Biochemist: What surface does this nanobody cover on its target, a transporter from the Patescibacteria group?

Target, possibly a single domain: MTGQTNLFEVLKSLQVSCDGVEYGFASVKEYQSNSDDRILGTFKENEGLTIIASKEYFETNNIQYEGPYAKLTIEVHTSLELVGLTAVLARKLADNQISANVVAGYYHDHIFVQYAVRQKAVEAIENLKEVQIK

Starting binder: QVQLQESGGGLVQAGGSLRLSCAASGNIDDNYLVGWYRQAPGKEREFVAGIFMTNTNYADSVKGRFTISRDNAKNTVYLQMNSLKPEDTAVYYCAALNINSNDLYWGQGTQVTVSS

This is the structural model for those sequences.
């Protein structure tokens, strides 16, 4: 059996990617076809349908949106030992004055941060890999 | 600097219970990811349980039997071990990672022996 996966070792192997796309969040009142591949996802709320999509999608369709945001993907495979990783990452970003919106996918967690601070956010998360044994 | 001291180990019969304590000399607050590890003779050190704020993780082999908890007022993290089995016999280590400084501290370990 391979060595145990644990939260400390997961942090050492942490990989974060950013695709460089500008994203946004919007709420719409009326249903629209969701066949456009620029839509990342939707979520039904009492106030309307939340849409997470590229800035380009919203601008092409004249939809008001909040953004731009960068999408940081946590490339570590999701497992039971990863429970709590998102909490650690969110806390690290908060301590660096970066607001984070977390979307948990089936395979990966994704973290949306304001686009302007995307590099700072990646650096803050990757800093966790520099574990120093005392 | 933080120094960690485990206590509560000992000899117990199978099916019994023990509570391990990890007492810290420095302030261990919600910025610390704390975990319990164990090492049986001839085996690699393995993860047992972890806690960060209110989030907890457990190794599959101990789920439902062990509970990790934290008392920030006492600077102490606990591992409640129930329904102990001979295969739980190991030296148990506490570890604490400060998520801001990335400093990782280890305790010296406490022996747990479960007799059949």
């Amino acid at each position: 059996m391979t060595g145990q996966t644990n939260l400390f070792e997961v942090l050492k192997s942490l990989q974060v990617s950013c695709d460089g796309v500008e994203y946004g969040f919007a709420s719409v009142k009326e249903y629209q076809s969701n066949s456009d591949d620029r839509i990342l996802g939707t979520f039904k709320e009492n106030e309307g349908l939340t849409i997470i999509a590229s800035k380009e999608y919203f601008e092409t369709n004249n939809i008001q949106y909040e953004g731009p945001y960068a999408k940081l993907t946590i490339e570590v495979h999701t497992s039971l030992e990863l429970v709590g990783l998102t909490a650690v990452l969110a806390r690290k970003l908060a301590d660096n004055q970066i607001s984070a919106n977390v979307v948990a996918g089936y395979y990966h967690d994704h973290i949306f941060v304001q686009y302007a601070v995307r590099q700072k956010a990646v650096e803050a998360i990757e800093n966790l890999k520099e574990v120093q044994i005392k | 600097q933080v120094q960690l001291q485990e206590s509560g180990g000992g000899l117990v019969q199978a099916g019994g219970s023990l509570r391990l304590s990890c007492a810290a000399s420095g302030n261990i607050d919600d910025n610390y990811l704390v975990g319990w590890y164990r090492q049986a003779p001839g085996k690699e050190r393995e993860f047992v349980a972890g806690i960060f704020m209110t989030n907890t993780n457990y190794a599959d082999s101990v789920k439902g039997r062990f509970t990790i908890s934290r008392d920030n007022a006492k600077n102490t993290v606990y591992l409640q071990m129930n329904s102990l089995k001979p295969e739980d016999t190991a030296v148990y280590y506490c570890a604490a990672l400060n998520i801001n400084s990335n400093d990782l501290y280890w305790g010296q370990g406490t022996q747990v022996t479960v007799s059949s």

Structural biologist: It covers helices and loops around the target's Phe8 and Arg91, plus the tail ending at Lys134. All structures and outcomes are predictions from modelled interfaces, not measurements. Nanobody numbering is sequential.

Biochemist: What does Asn31Asp do in the binder's CDR1?

Structural biologist: Asn31 hydrogen-bonds to target Arg91. The variant ranks higher and becomes the running best. Aspartate makes a salt bridge to that arginine, which probably outweighs repulsion from nearby target Asp95.

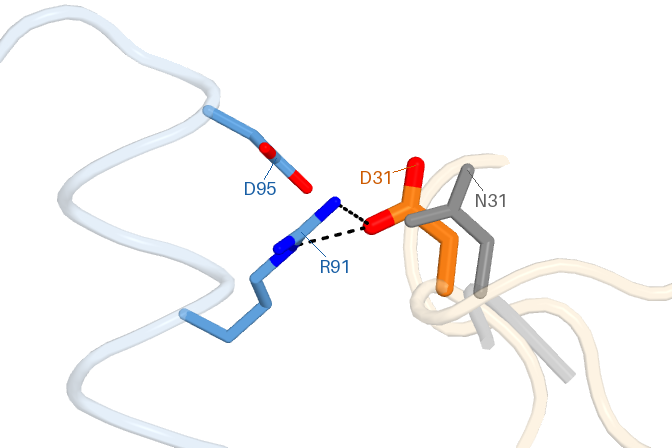
Asn31Asp with target Arg91 and Asp95; old side chains are gray, new ones orange and target residues blue. Only one of the repeated predictions is pictured each time, with dashes for its possible hydrogen bonds; some don't hold up in repeat predictions, and the text doesn't count them.

Biochemist: And Met53Glu, Thr56Pro and Asn102Thr?

Structural biologist: In CDR2, Met53 grazes target Arg91 and Thr56 grazes Val83; CDR3's Asn102 meets target Asn127, Glu130 and Gln132. Predicted affinity is higher, so all three stay. Glu53 and binder Asp30 now pair with Arg91, while Thr102 adds packing against target Leu128 and a bond to Glu130's backbone. Either region could be responsible.

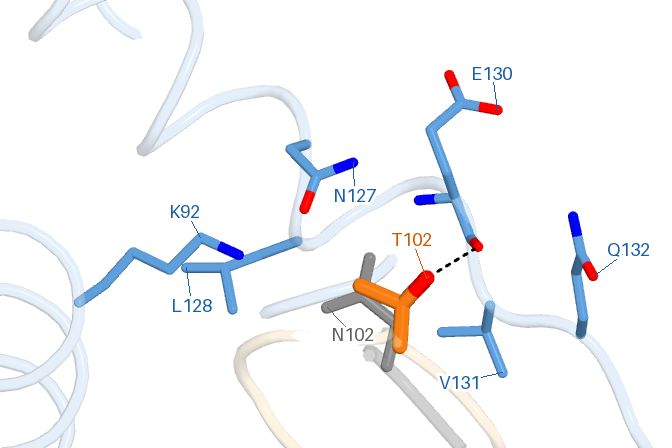
Asn102Thr with target Asn127, Leu128, Glu130 and Gln132.

Biochemist: What about Pro56Ile with Ala95Pro?

Structural biologist: Pro56 skims target Val83, and CDR3's Ala95 skims Phe8. The ranking is about level, so neither stays. Pro95 rests against Phe8, but losses elsewhere may cancel that gain.

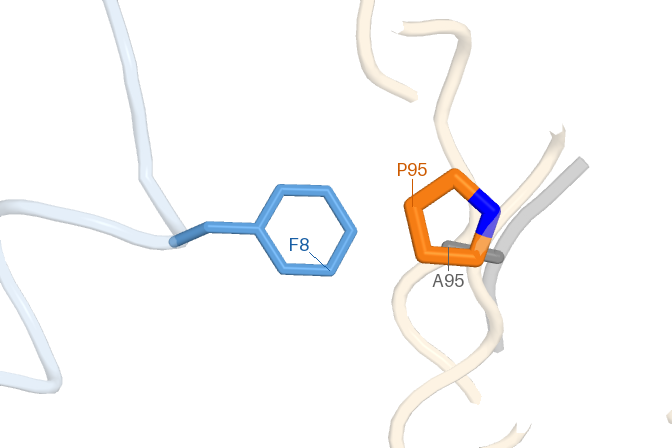
Ala95Pro with target Phe8.

Biochemist: Asp30Gly, Leu33Trp and Tyr105Pro?

Structural biologist: In CDR1, Asp30 pairs with target Arg91 and Leu33 covers Leu7 and Phe8; CDR3's Tyr105 meets target Lys134. This variant ranks far lower. The binder cannot be placed reliably, so contacts offer no explanation.

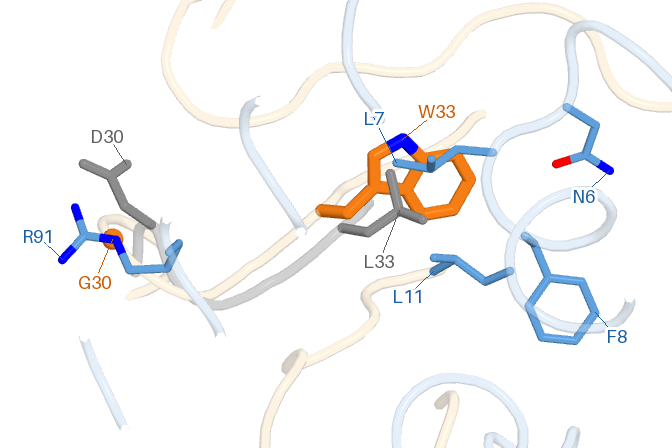
Leu33Trp and Asp30Gly with target Leu7, Phe8 and Arg91.

Biochemist: How do Asp30Ser, Phe52Leu and Leu104Ile fare?

Structural biologist: Asp30 has its salt bridge, CDR2's Phe52 covers target Ala87, Val88 and Arg91, and CDR3's Leu104 lies along the tail. Predicted affinity is far lower. No trustworthy pose emerges, and the cause is unresolved.

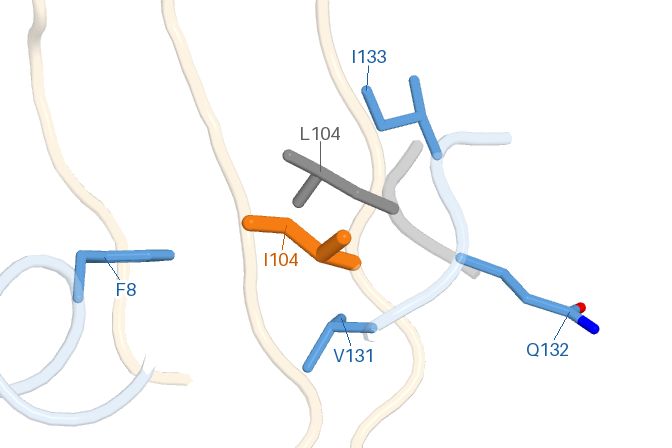
Leu104Ile with target Val131, Gln132 and Ile133.

Biochemist: And Phe52Leu with Val34Trp and Asn57Tyr?

Structural biologist: Phe52 covers that same helix, CDR1's Val34 brushes target Phe8, and CDR2's Asn57 meets target Leu82 and bonds to Val83's backbone. The modelled interface deteriorates. Leu52 reaches only Ala87, Tyr57 loses the hydrogen bond, and Trp34 finds no steady partner. The CDR2 losses plausibly matter.

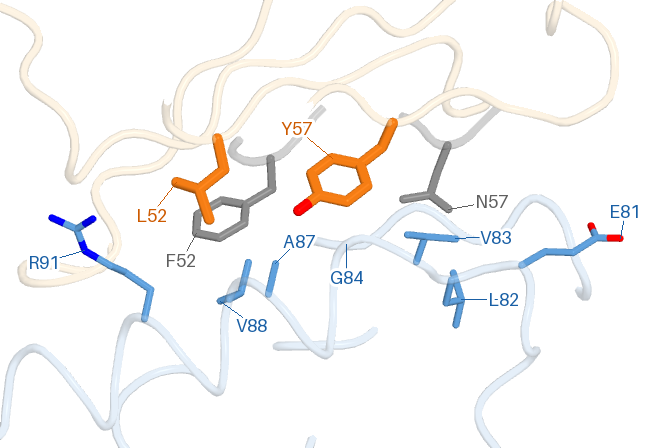
Phe52Leu and Asn57Tyr with target Leu82, Val83, Ala87, Val88 and Arg91.

Biochemist: Asp31Gln with Leu97Val?

Structural biologist: Asp31 pairs with target Arg91, and CDR3's Leu97 touches target Phe8 and Val131. The variant is inferior by the score. Val97 keeps both partners while Gln31 loses the salt bridge, suggesting that charge matters, though the shorter valine could contribute.

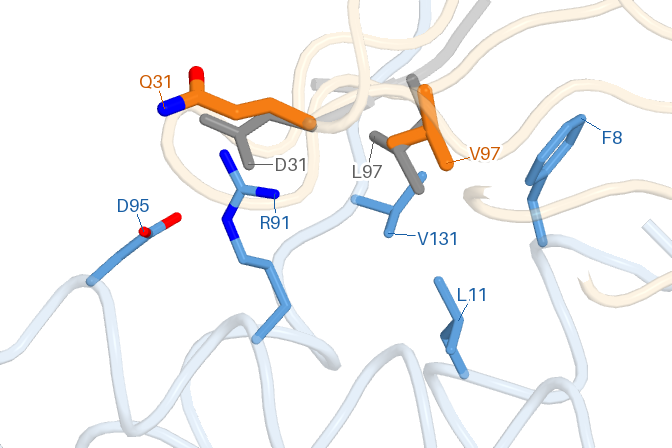
Leu97Val and Asp31Gln with target Phe8, Arg91, Asp95 and Val131.

Biochemist: What happens with Asn55Trp and Ala95Leu?

Structural biologist: CDR2's Asn55 lies against target Val83 and Gly84, and Ala95 hardly reaches Phe8. The modelled interface improves, and both changes join the running best. Trp55 covers the same loop, Leu95 contacts Phe8, and binder Asp30 adds a backbone bond to target Arg91. Either larger side chain may help by burying nonpolar surface.

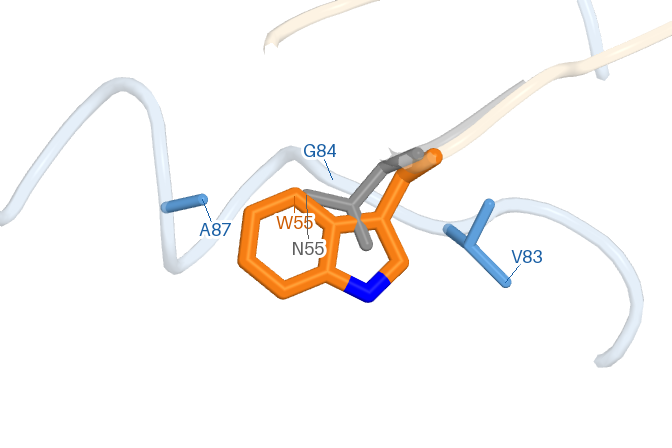
Asn55Trp with target Val83, Gly84 and Ala87.

Biochemist: Ile99Met alone?

Structural biologist: CDR3's Ile99 nestles among target Val88, Arg91 and Leu128. Predicted affinity is much lower. Methionine reaches target Leu11 but leaves Arg91, and binder Asp30 loses its bonds to that arginine. Isoleucine's shape may help position Arg91.

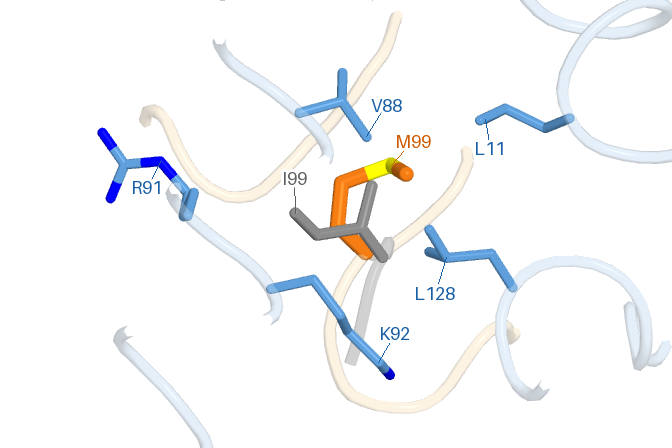
Ile99Met with target Leu11, Val88, Arg91 and Leu128.

Biochemist: And next door, Asn100Asp?

Structural biologist: Asn100 hydrogen-bonds to target Asp95 and, through its backbone, to Lys92. Predicted affinity is essentially unchanged, so asparagine stays. Aspartate keeps the backbone bond but trades the other for a like-charge encounter, suggesting that the side-chain bond contributes little.

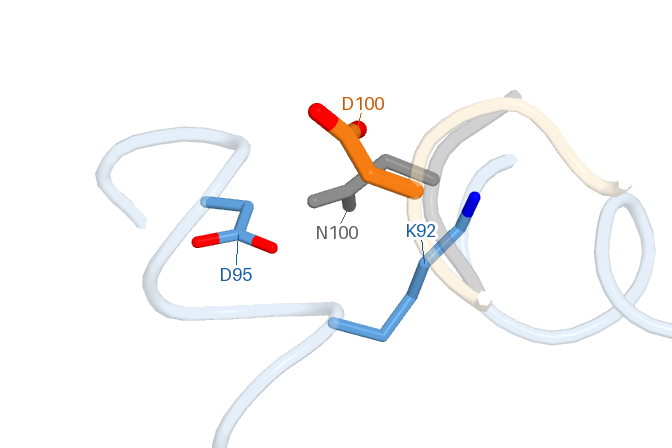
Asn100Asp with target Lys92 and Asp95.

Biochemist: What does Thr102His do?

Structural biologist: Thr102 touches target Asn127 and Leu128 and bonds to the backbones of Glu130 and Gln132. The variant ranks lower. Histidine bonds to Asn127 but gives up Leu128 and both earlier bonds, perhaps because its ring fits poorly beside the tail.

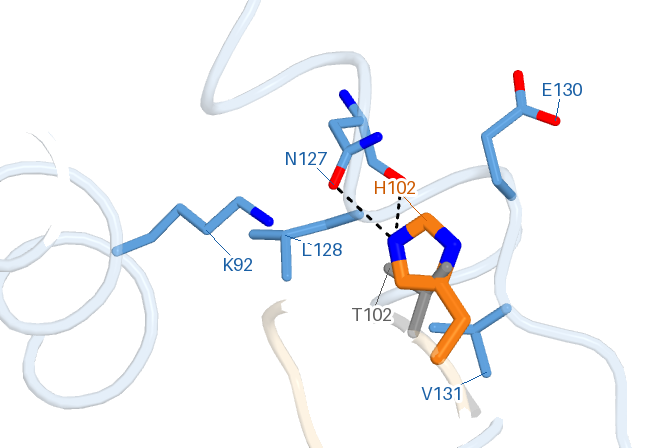
Thr102His with target Asn127, Leu128, Glu130 and Val131.

Biochemist: Asp30Asn with Leu97Ser?

Structural biologist: Asp30 holds target Arg91, while Leu97 spans target Phe8 and Val131. The modelled interface deteriorates sharply. Both replacements only graze those partners, so lost charge, lost hydrophobic packing or both probably account for it.

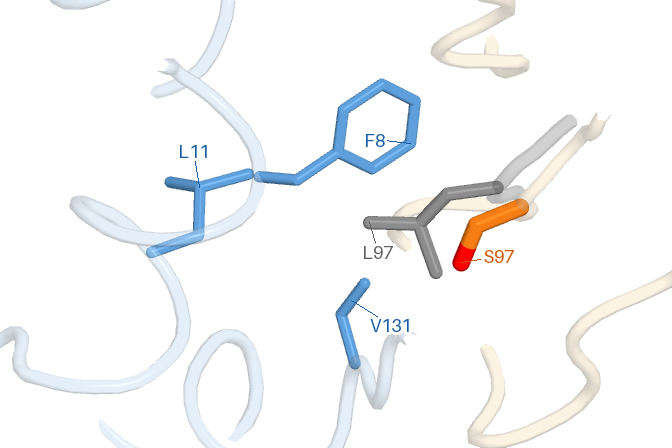
Leu97Ser with target Phe8, Leu11 and Val131.

Biochemist: How about Phe52Ile, Asn57Thr and Ile99Leu?

Structural biologist: Phe52 and Ile99 both meet target Val88 and Arg91, and Asn57 bonds to target Val83. By the score, this is far inferior. With no dependable pose, altered side-chain shape is only a guess at the cause.

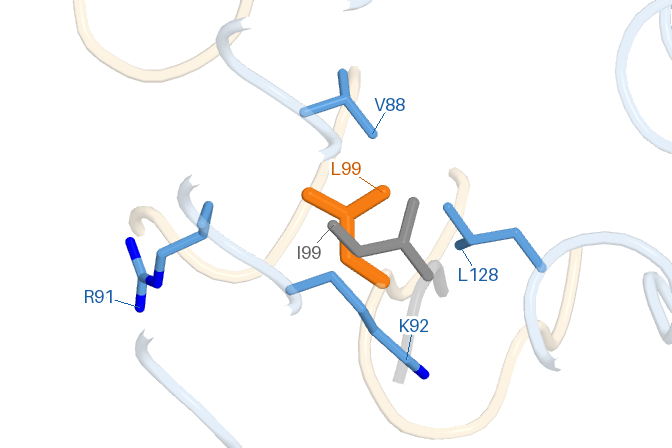
Ile99Leu with target Val88, Arg91, Lys92 and Leu128.

Biochemist: Asp103Gly?

Structural biologist: CDR3's Asp103 forms a salt bridge with target Lys134. Predicted affinity is lower. Glycine scarcely contacts the tail; the missing charge pair is the likely cost, possibly with added flexibility.

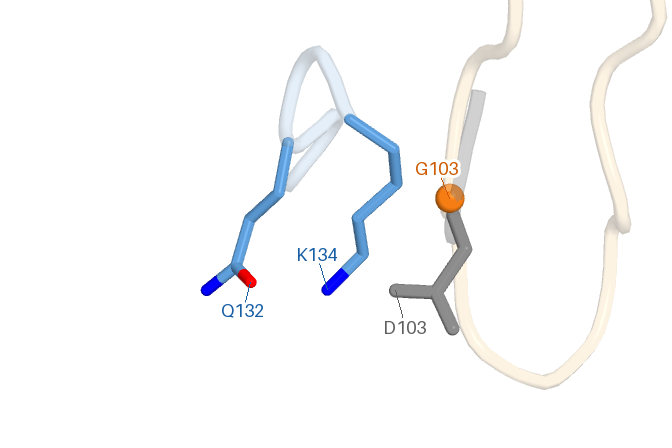
Asp103Gly with target Gln132 and Lys134.

Biochemist: And Glu53Asp, Asn100Thr and Tyr105Asn?

Structural biologist: The original residues meet target Arg91, Asp95 and Lys134, respectively. This variant ranks much lower. Thr100 retains the hydrogen bonds, but Asp53 and Asn105 lose steady contact, perhaps because they are too short. Binder Asp30 and Thr102 also lose interactions.

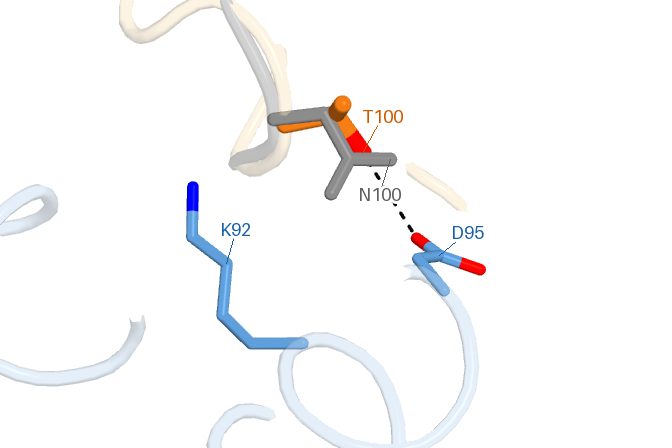
Asn100Thr with target Lys92 and Asp95.

Biochemist: What of Asn57Tyr, Leu97Ile and Leu104Phe?

Structural biologist: Asn57 meets target Leu82 and Val83, and Leu97 meets Phe8 and Val131. Leu104 touches target Val131 and Ile133, pairing backbones with Gln132 and Lys134. The modelled interface deteriorates greatly. Phe104 loses the tail, Ile97 loses Phe8, and Tyr57 now reaches target Asn6 through Phe8, suggesting that the whole binder shifts.

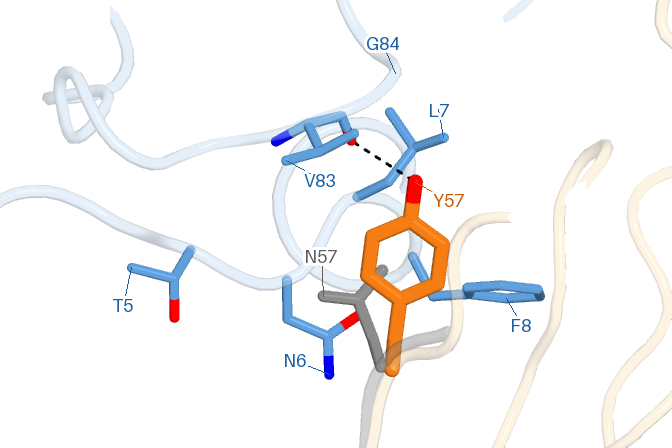
Asn57Tyr, with the old binder laid onto the new pose, near target Asn6, Leu7, Phe8 and Val83.

Biochemist: Gly35Phe with Tyr58Leu?

Structural biologist: CDR1's Gly35 brushes target Phe8, and CDR2's Tyr58 bonds through its backbone to target Thr5. The pair ranks lower. Leu58 keeps that bond. Phe35 contacts Phe8 while binder Phe47 and Leu95 lose it, which suggests crowding.

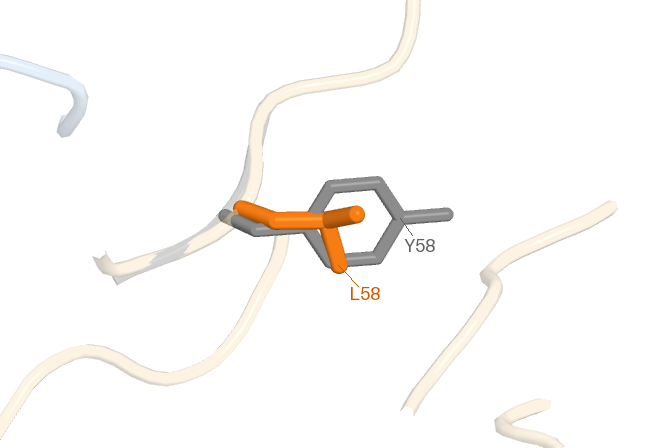
Tyr58Leu, with no target residue close enough to be drawn.

Biochemist: Which design is best overall?

Structural biologist: The one carrying Asn31Asp, Met53Glu, Asn55Trp, Thr56Pro, Ala95Leu and Asn102Thr. It ranks far higher than the start, and its interface is confidently predicted.

Its sequence: QVQLQESGGGLVQAGGSLRLSCAASGNIDDDYLVGWYRQAPGKEREFVAGIFETWPNYADSVKGRFTISRDNAKNTVYLQMNSLKPEDTAVYYCLALNINSTDLYWGQGTQVTVSS

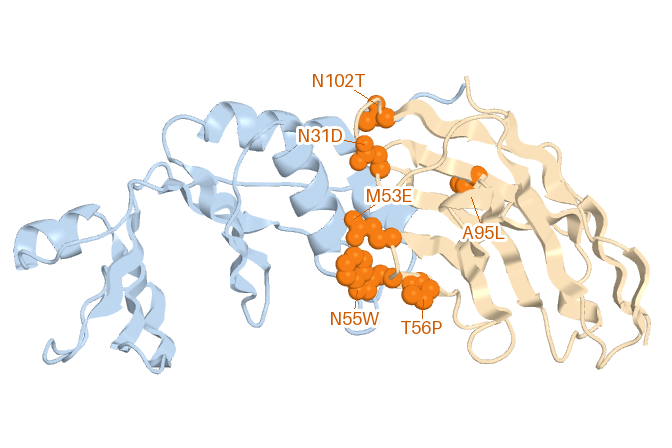
The final complex, target pale blue and binder pale orange, with side chains that differ from the start as orange spheres.

Biochemist: So what does this target want from a binder?

Structural biologist: The predictions favor acidic side chains around target Arg91, supplied by binder Asp30, Asp31 and Glu53, with Phe52 and Ile99 packed alongside. Around target Phe8 they favor a hydrophobic rim of binder Leu33, Tyr37, Phe47, Leu95 and Leu97. The target's Val83 loop takes a broad ring at binder position 55 and a hydrogen-bonding asparagine at 57. Along the tail, they favor backbone pairing from a compact Thr102 and an aliphatic Leu104, with an acid at 103 facing target Lys134.

Single changes support the choices at binder positions 31, 99, 102 and 103, and show that 100 tolerates aspartate; the rest is inferred from contacts and combined changes. The predictions argue against methionine at 99, histidine at 102 and glycine at 103, and more tentatively against removing or shortening the acids near Arg91, replacing the ring at 52, or crowding Phe8 from position 35.